Q: How does a nanobody grip a site made mostly of loops, where acidic side chains lie among aromatic and aliphatic ones? The target is a polymer-forming cytoskeletal protein from Aquimarina, possibly a single domain of it.

Target sequence: MKDFTLVTEEELNQRINTKSLLPSEGDYGLDCLYYKGDLEIDNHWLFDDSFYEIADQFPEAEIGTIAIEGNLTIKGNLQISDRVFCLVITGNINCENYETFETEVYLGGNLKAKTFRDNDSLTTVKGELLVEKIYKPYEY

Starting nanobody: QVQLQESGGGLVQAGGSLRLSCAASGSGRVYSRRTWYRQAPGKQREWVATMYRFGSTDYASSVEGRFTLSRDNAKNTVYLQMNSLKPEDTAVYYCNLYSLGVDYWGQGTQVTVSS

Modelled complex:
Amino acid sequence: MKDFTLVTEEELNQRINTKSLLPSEGDYGLDCLYYKGDLEIDNHWLFDDSFYEIADQFPEAEIGTIAIEGNLTIKGNLQISDRVFCLVITGNINCENYETFETEVYLGGNLKAKTFRDNDSLTTVKGELLVEKIYKPYEY
Amino acid sequence: QVQLQESGGGLVQAGGSLRLSCAASGSGRVYSRRTWYRQAPGKQREWVATMYRFGSTDYASSVEGRFTLSRDNAKNTVYLQMNSLKPEDTAVYYCNLYSLGVDYWGQGTQVTVSS
Repeated sequence: MKDFTLVTEEELNQRINTKSLLPSEGDYGLDCLYYKGDLEIDNHWLFDDSFYEIADQFPEAEIGTIAIEGNLTIKGNLQISDRVFCLVITGNINCENYETFETEVYLGGNLKAKTFRDNDSLTTVKGELLVEKIYKPYEY
Repeated sequence: QVQLQESGGGLVQAGGSLRLSCAASGSGRVYSRRTWYRQAPGKQREWVATMYRFGSTDYASSVEGRFTLSRDNAKNTVYLQMNSLKPEDTAVYYCNLYSLGVDYWGQGTQVTVSS
């Protein structure tokens, strides 16, 4: 299991400046999961199943934000459902196929993937979008 | 806990306009999915339009081009502007707010379009 820390939105802002970095200012009224370091996932991040593998460690929390102060590497696909309001990565994301639904995403670095689709999301990439194919929302 | 208050329904002649409001209370920021449904007498509830979390919109084919969603984040309110109304638009209109796996419903507001 990943060693995420449960923090408030205010505590997250104190750690990584989310209020100034995020168009939403990071104010969802929800709890946050925070990880400091590079995180590698050897399989896919698939919608709610992968989210609940971590969030079930905090059963009384209402998690809306996942934050990684570092790089995120997923050897498979990254698919974020509308269950996650916000994903903050201060470094880079590397994955195969990237797909989000109604998610605010902030990347301080690059996004590298084969395919990219954001479906009604709010995505900020400060570095480069290094993808082979960009799909329109909901175009399969 | 979220509470929804719908308003703006009424009686209007065909070709007229109404603006419905769906105000939410009990939340800090207005980043929630809002959906309008309607139900005419003797019919099943029908989806009308959705405003997604970050402001994109989608409409049923029967209302597209005539109805427009907008929002006022300061008031935590989503509006349905209904133009070129037809008698077929007569229904009770319900606002839904979806958050964290839970649907919240208003009490509905009656729209009646006369010929």

A: It has to accommodate the charges while covering the greasy surfaces between them. Every structure and binding effect discussed here is computed, not measured. Numbering is sequential along each chain, rather than by an antibody scheme.

Initially, the binder's CDR1 sets Tyr31 against target Ser24 and Tyr28, and pairs Arg33 with target Asp82 and Glu102. CDR2 contributes Tyr52, Arg53, Phe54 and Ser56 around target Glu102 and Asp120. In CDR3, Leu100 meets target Leu30, Glu62, Arg83 and Phe85.

Q: What does F54N do in the binder's CDR2?

A: It is predicted to weaken binding greatly. Phe54 lies against target Tyr28, Glu102, Thr103, Glu104, Ser121 and Leu122, whereas the asparagine variant cannot be placed reliably. A small polar amide probably cannot replace that broad ring.

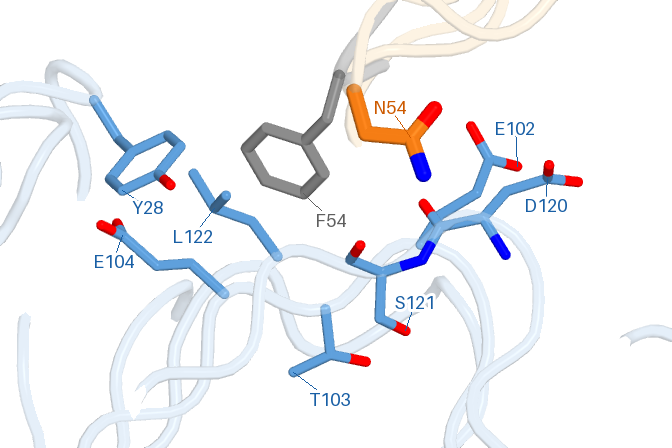
F54N laid onto the earlier pose near target Tyr28, Glu104 and Leu122, with the old side chain gray, the new one orange and target residues blue. Only one of the repeated predictions is pictured each time, with dashes for its possible hydrogen bonds; only those that persist from model to model count as bonds in the text.

Q: And Y52K+Y98R, in CDR2 and CDR3?

A: The pair outperforms the start in silico and becomes the best design so far. Lys52 keeps tyrosine's contacts with target Glu102 and Asp120 and adds a salt bridge to Asp120. Tyr98 only grazes target Asp82, and Arg98 finds no lasting partner. The new bridge is a plausible cause, though neither substitution is tested alone.

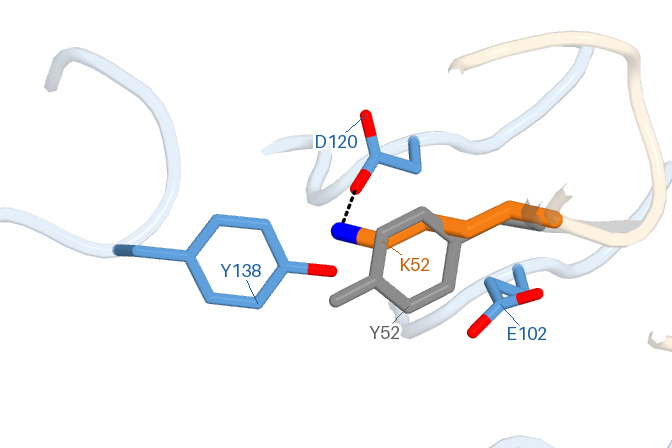
Y52K beside target Glu102, Asp120 and Tyr138.

Q: What about R33G+S99N, in CDR1 and CDR3?

A: Together they are predicted to be neutral and are not kept. Gly33 gives up arginine's salt bridges to target Asp82 and Glu102, while Asn99 brushes target Phe85 as serine does. Those bridges appear dispensable here.

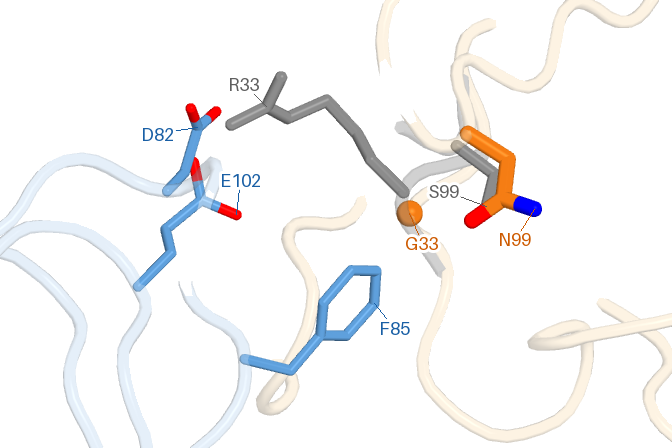
R33G+S99N with target Asp82, Phe85 and Glu102.

Q: How does R53G+L100F fare?

A: This variant is far less likely to bind, by the model. Binder Arg53 hydrogen-bonds to the target backbone at Asp82 and Glu102, and binder Leu100 rests against target Leu30, Glu62 and Phe85. With both replaced, no credible pose emerges, and this variant alone cannot apportion the loss.

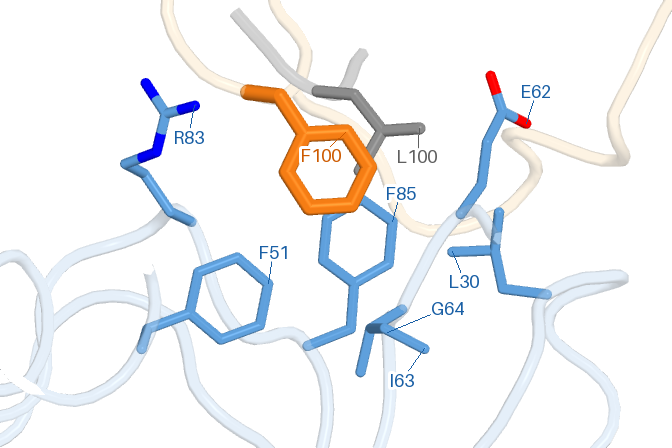
L100F among target Leu30, Glu62, Arg83 and Phe85.

Q: What happens with R29Q in CDR1?

A: Predicted binding is essentially unchanged, so the arginine stays. It only skims target Tyr28 and Gly29, and glutamine makes no persistent contact, suggesting there is little to lose in this pose.

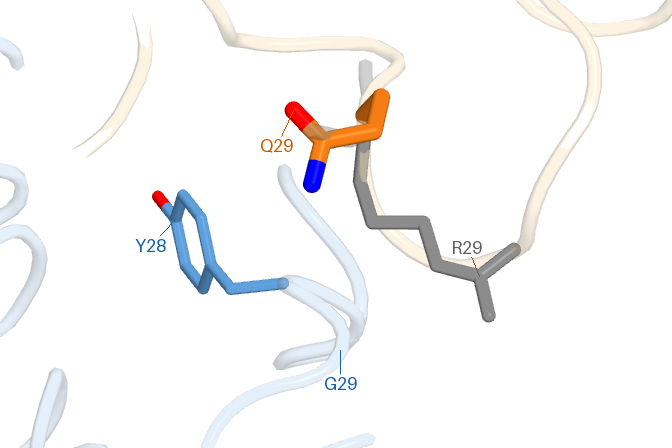
R29Q near target Tyr28 and Gly29.

Q: And R53G by itself?

A: It is predicted to be strongly deleterious. Again the complex has no dependable pose. Glycine removes the side chain that hydrogen-bonds to the target backbone and lies along target Asp82, Phe85 and Glu102. That could account for the earlier pair's result, leaving the effect of Phe100 unknown.

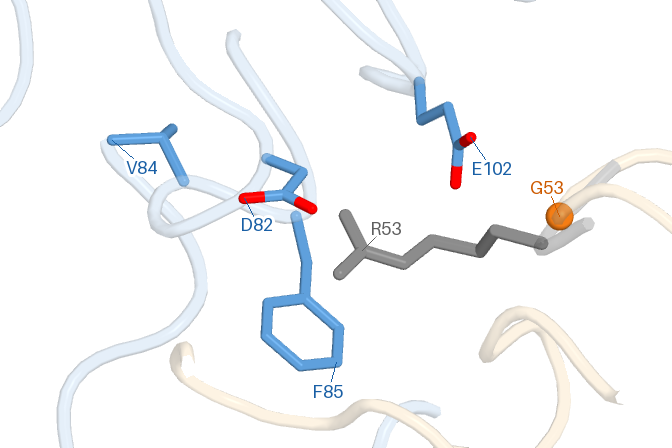
R53G with target Asp82, Val84, Phe85 and Glu102.

Q: What does K52D do?

A: It underperforms badly in silico. Lysine's salt bridge to target Asp120 disappears, and aspartate makes no stable contact. The pose shifts, and binder Arg53 and Ser56 lose hydrogen bonds to target Glu102 and Asp120, respectively. Repulsion between neighboring carboxylates is the likely reason.

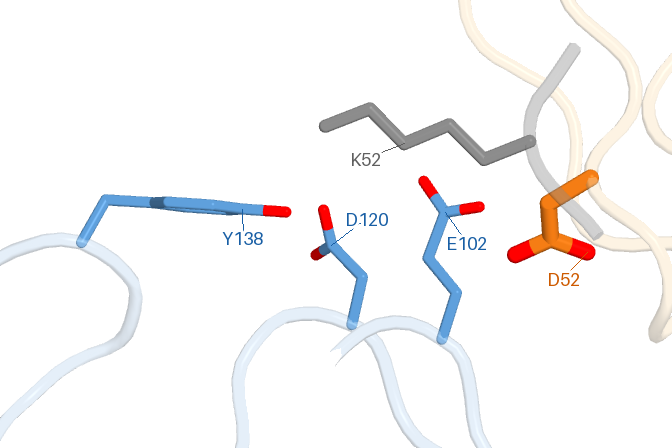
K52D near target Glu102, Asp120 and Tyr138.

Q: How about S99N alone?

A: The model finds it about as likely to bind, and it is set aside. Either side chain only brushes target Phe85, consistent with a peripheral position.

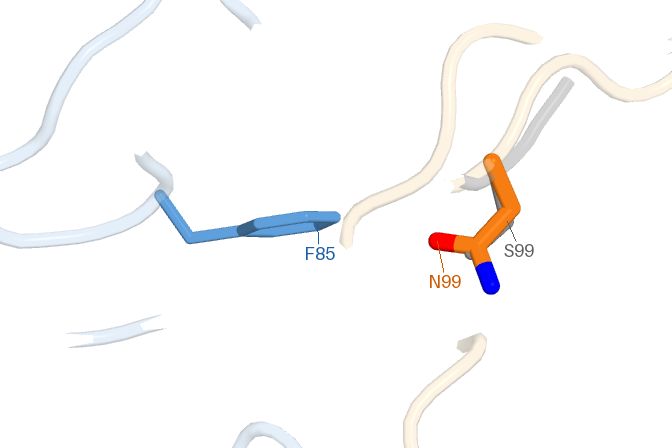
S99N beside target Phe85.

Q: And R29I+F54V?

A: The pair is predicted to weaken binding sharply. Ile29 has no settled contact, and Val54 reaches only target Ser121 out of the whole surface that phenylalanine covers. Since binder position 29 tolerates glutamine, valine is the likelier cause, though it is not isolated.

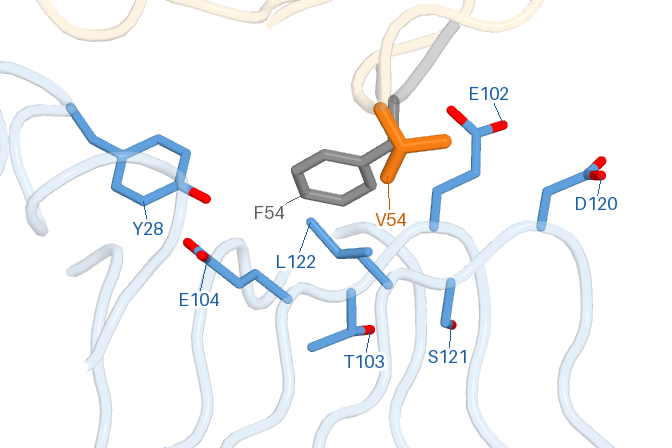
F54V with target Tyr28, Glu102, Ser121 and Leu122.

Q: What comes of S32G in CDR1?

A: It is predicted to strengthen binding and joins Lys52 and Arg98 in the best design so far. Neither serine nor glycine holds a contact with the target, but the pose moves. Binder Arg53 trades target Asp82 for a hydrogen bond and close contact with Tyr28, which binder Phe54 leaves. Binder Arg33 settles against target Glu102, and Arg98 now bridges to target Asp82. Glycine's backbone freedom may permit this fit, but direct contacts don't explain the gain.

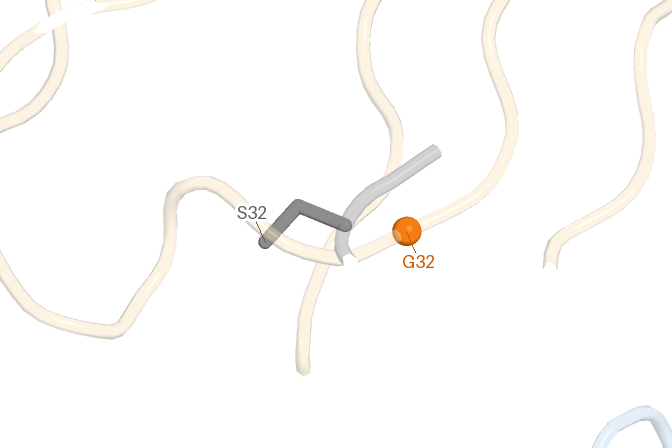
S32G, with no target residue close enough to be drawn.

Q: What about its neighbor, Y31M?

A: The substitution is predicted to be neutral and is not retained. Methionine touches target Tyr28 and Phe85 just as tyrosine does, so a ring seems unnecessary. Elsewhere, binder Leu100 gains a backbone hydrogen bond with target Asp82, while binder Arg33 loosens against Glu102.

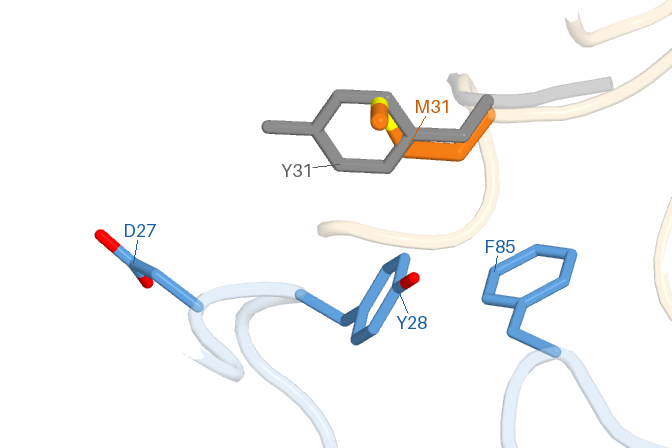
Y31M beside target Asp27, Tyr28 and Phe85.

Q: How does F54I+R98D turn out?

A: By the model, it is much less likely to bind. Ile54 retains only target Leu122, and Asp98 loses arginine's salt bridge to target Asp82. The pose shifts, drawing binder Lys52 off target Glu102 and Asp120. Reduced coverage and an added negative charge could each contribute.

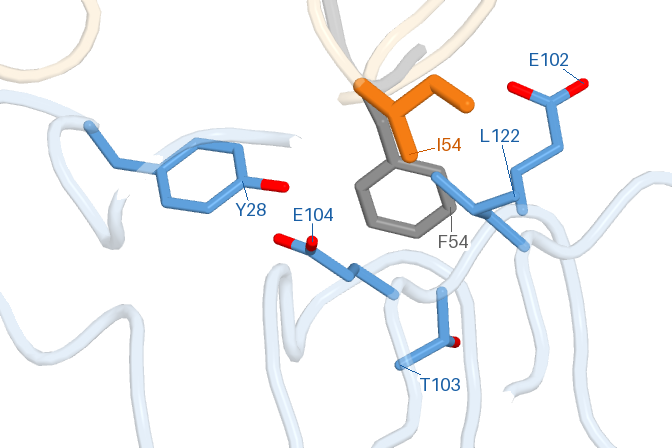
F54I with the old binder laid onto the new pose, near target Tyr28, Glu102 and Leu122.

Q: And F54P?

A: Proline underperforms by a wide margin in silico. No trustworthy pose remains to replace phenylalanine's contacts along target Glu102 to Glu104, Ser121 and Leu122. Proline covers less surface and may also distort CDR2.

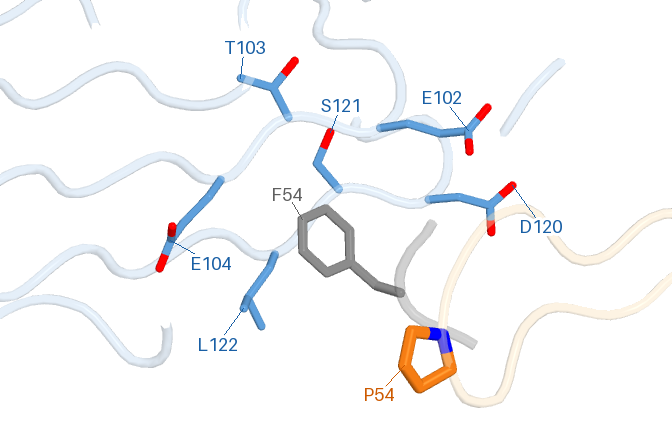
F54P laid onto the earlier pose beside target Glu102, Glu104 and Leu122.

Q: What does R53Y do?

A: It is predicted to be highly deleterious. Arg53 hydrogen-bonds to target Tyr28 and to the backbone of Phe85 and Glu102, whereas tyrosine scarcely reaches Glu102. Binder Ser56 also loses its hydrogen bond to target Asp120. Bulk evidently cannot substitute for a flexible, charged hydrogen-bond donor.

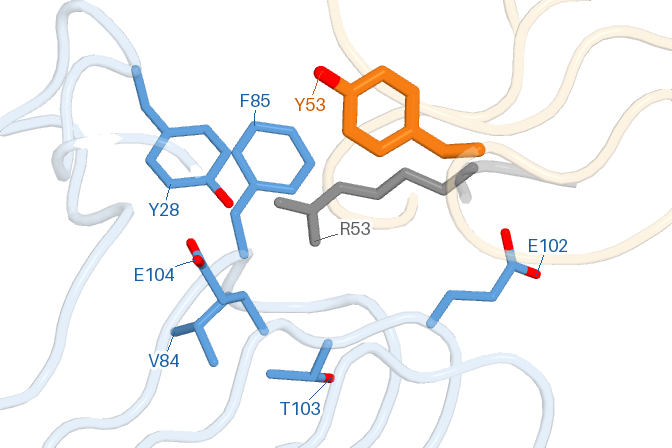
R53Y among target Tyr28, Phe85 and Glu102.

Q: And R53K+L100M?

A: This pair is predicted to weaken binding. Lys53 hydrogen-bonds to the target backbone at Asp82 and Glu102 but lacks arginine's contacts with Tyr28 and Phe85. Met100 keeps target Arg83 and Phe85 while exchanging Val84 for Leu30, and binder Arg98 loses its salt bridge. Lysine may be only a partial stand-in for arginine, but the two effects cannot be separated.

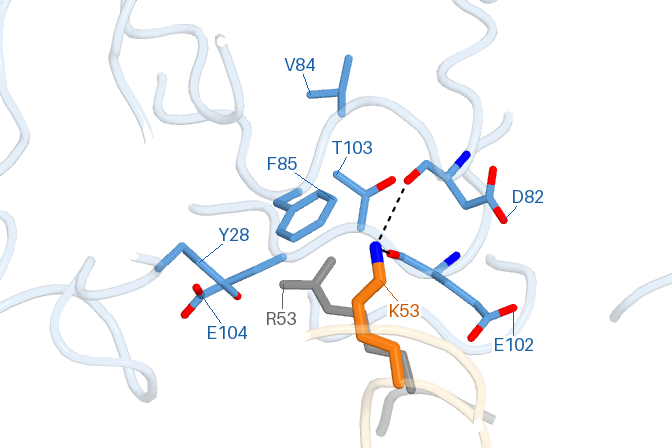
R53K with target Tyr28, Asp82, Phe85 and Glu102.

Q: What happens with Y31K?

A: It is predicted to be beneficial and is carried into the best design so far. Lys31 keeps tyrosine's contacts with target Tyr28 and Phe85. Binder Leu100 gains a backbone hydrogen bond with target Asp82, while binder Arg53 releases Tyr28. Methionine brings that same hydrogen bond without a predicted gain, so the difference may be lysine's positive charge near an acidic surface, although it forms no salt bridge.

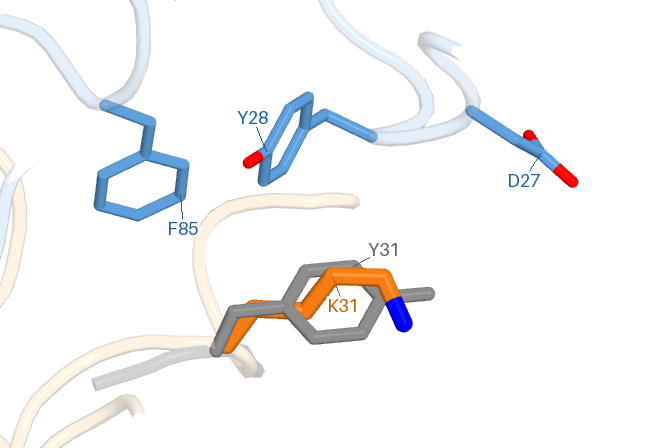
Y31K next to target Asp27, Tyr28 and Phe85.

Q: How does L100I compare?

A: Isoleucine is far less likely to bind, by the model. It still meets target Leu30 and Phe85, swapping Val84 for Glu62 and Arg83. However, the backbone hydrogen bonds from binder residues 100 and 101 to target Asp82 vanish, and new polar contacts elsewhere do not compensate. Branching next to the backbone may disturb CDR3's alignment.

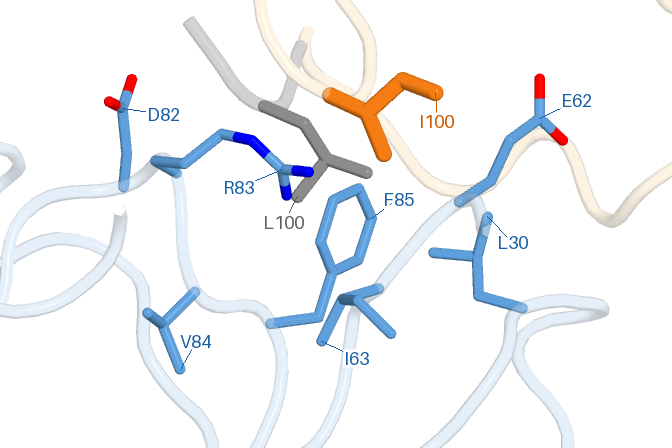
L100I among target Leu30, Asp82, Val84 and Phe85.

Q: And K52W+F54N?

A: The combination underperforms severely in silico, with no convincing pose. It removes both Phe54's ring and Lys52, which bridges to target Asp120 and hydrogen-bonds to Tyr138. F54N alone has a similar effect on the starting design, so tryptophan's own role is unresolved.

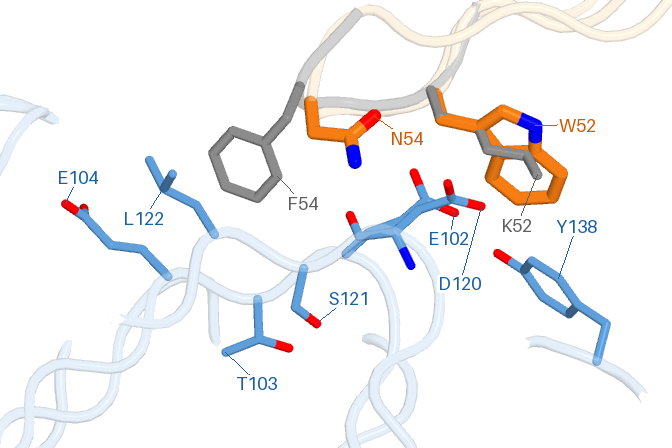
K52W+F54N laid onto the earlier pose near target Glu102, Asp120, Leu122 and Tyr138.

Q: Which design is best overall?

A: The one carrying Y31K+S32G+Y52K+Y98R. It is far more likely to bind than the start, by the model, and its interface is predicted with confidence.

Final nanobody: QVQLQESGGGLVQAGGSLRLSCAASGSGRVKGRRTWYRQAPGKQREWVATMKRFGSTDYASSVEGRFTLSRDNAKNTVYLQMNSLKPEDTAVYYCNLRSLGVDYWGQGTQVTVSS

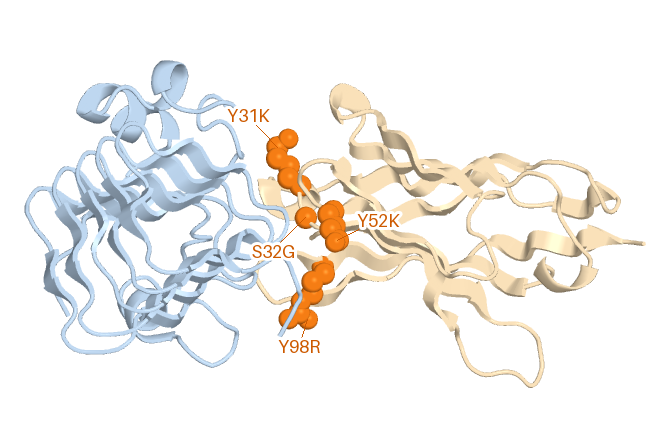
The final complex, with the target pale blue, the binder pale orange and side chains that differ from the start as orange spheres.

Q: What does this target want from a binder?

A: The predictions favor an interface centered on CDR2. Arg53 supplies hydrogen bonds to the target backbone at Phe85 and Glu102, while Phe54 spreads its ring from target Glu102 to Leu122. Beside them, Lys52 pairs with target Asp120, to which binder Ser56 also hydrogen-bonds.

In CDR3, they favor leucine at 100, against target Leu30, Val84 and Phe85, with the loop's backbone bonded to Asp82. Arg98 also bridges to Asp82, though its separate value is untested. CDR1 does best with lysine at 31 and glycine at 32. Binder positions 29, 33 and 99 appear more forgiving, at least before the Gly32 shift.

The predictions argue against smaller side chains at binder position 54, glycine or tyrosine at 53, isoleucine at 100, and a negative charge at 52, where the target presents carboxylates of its own.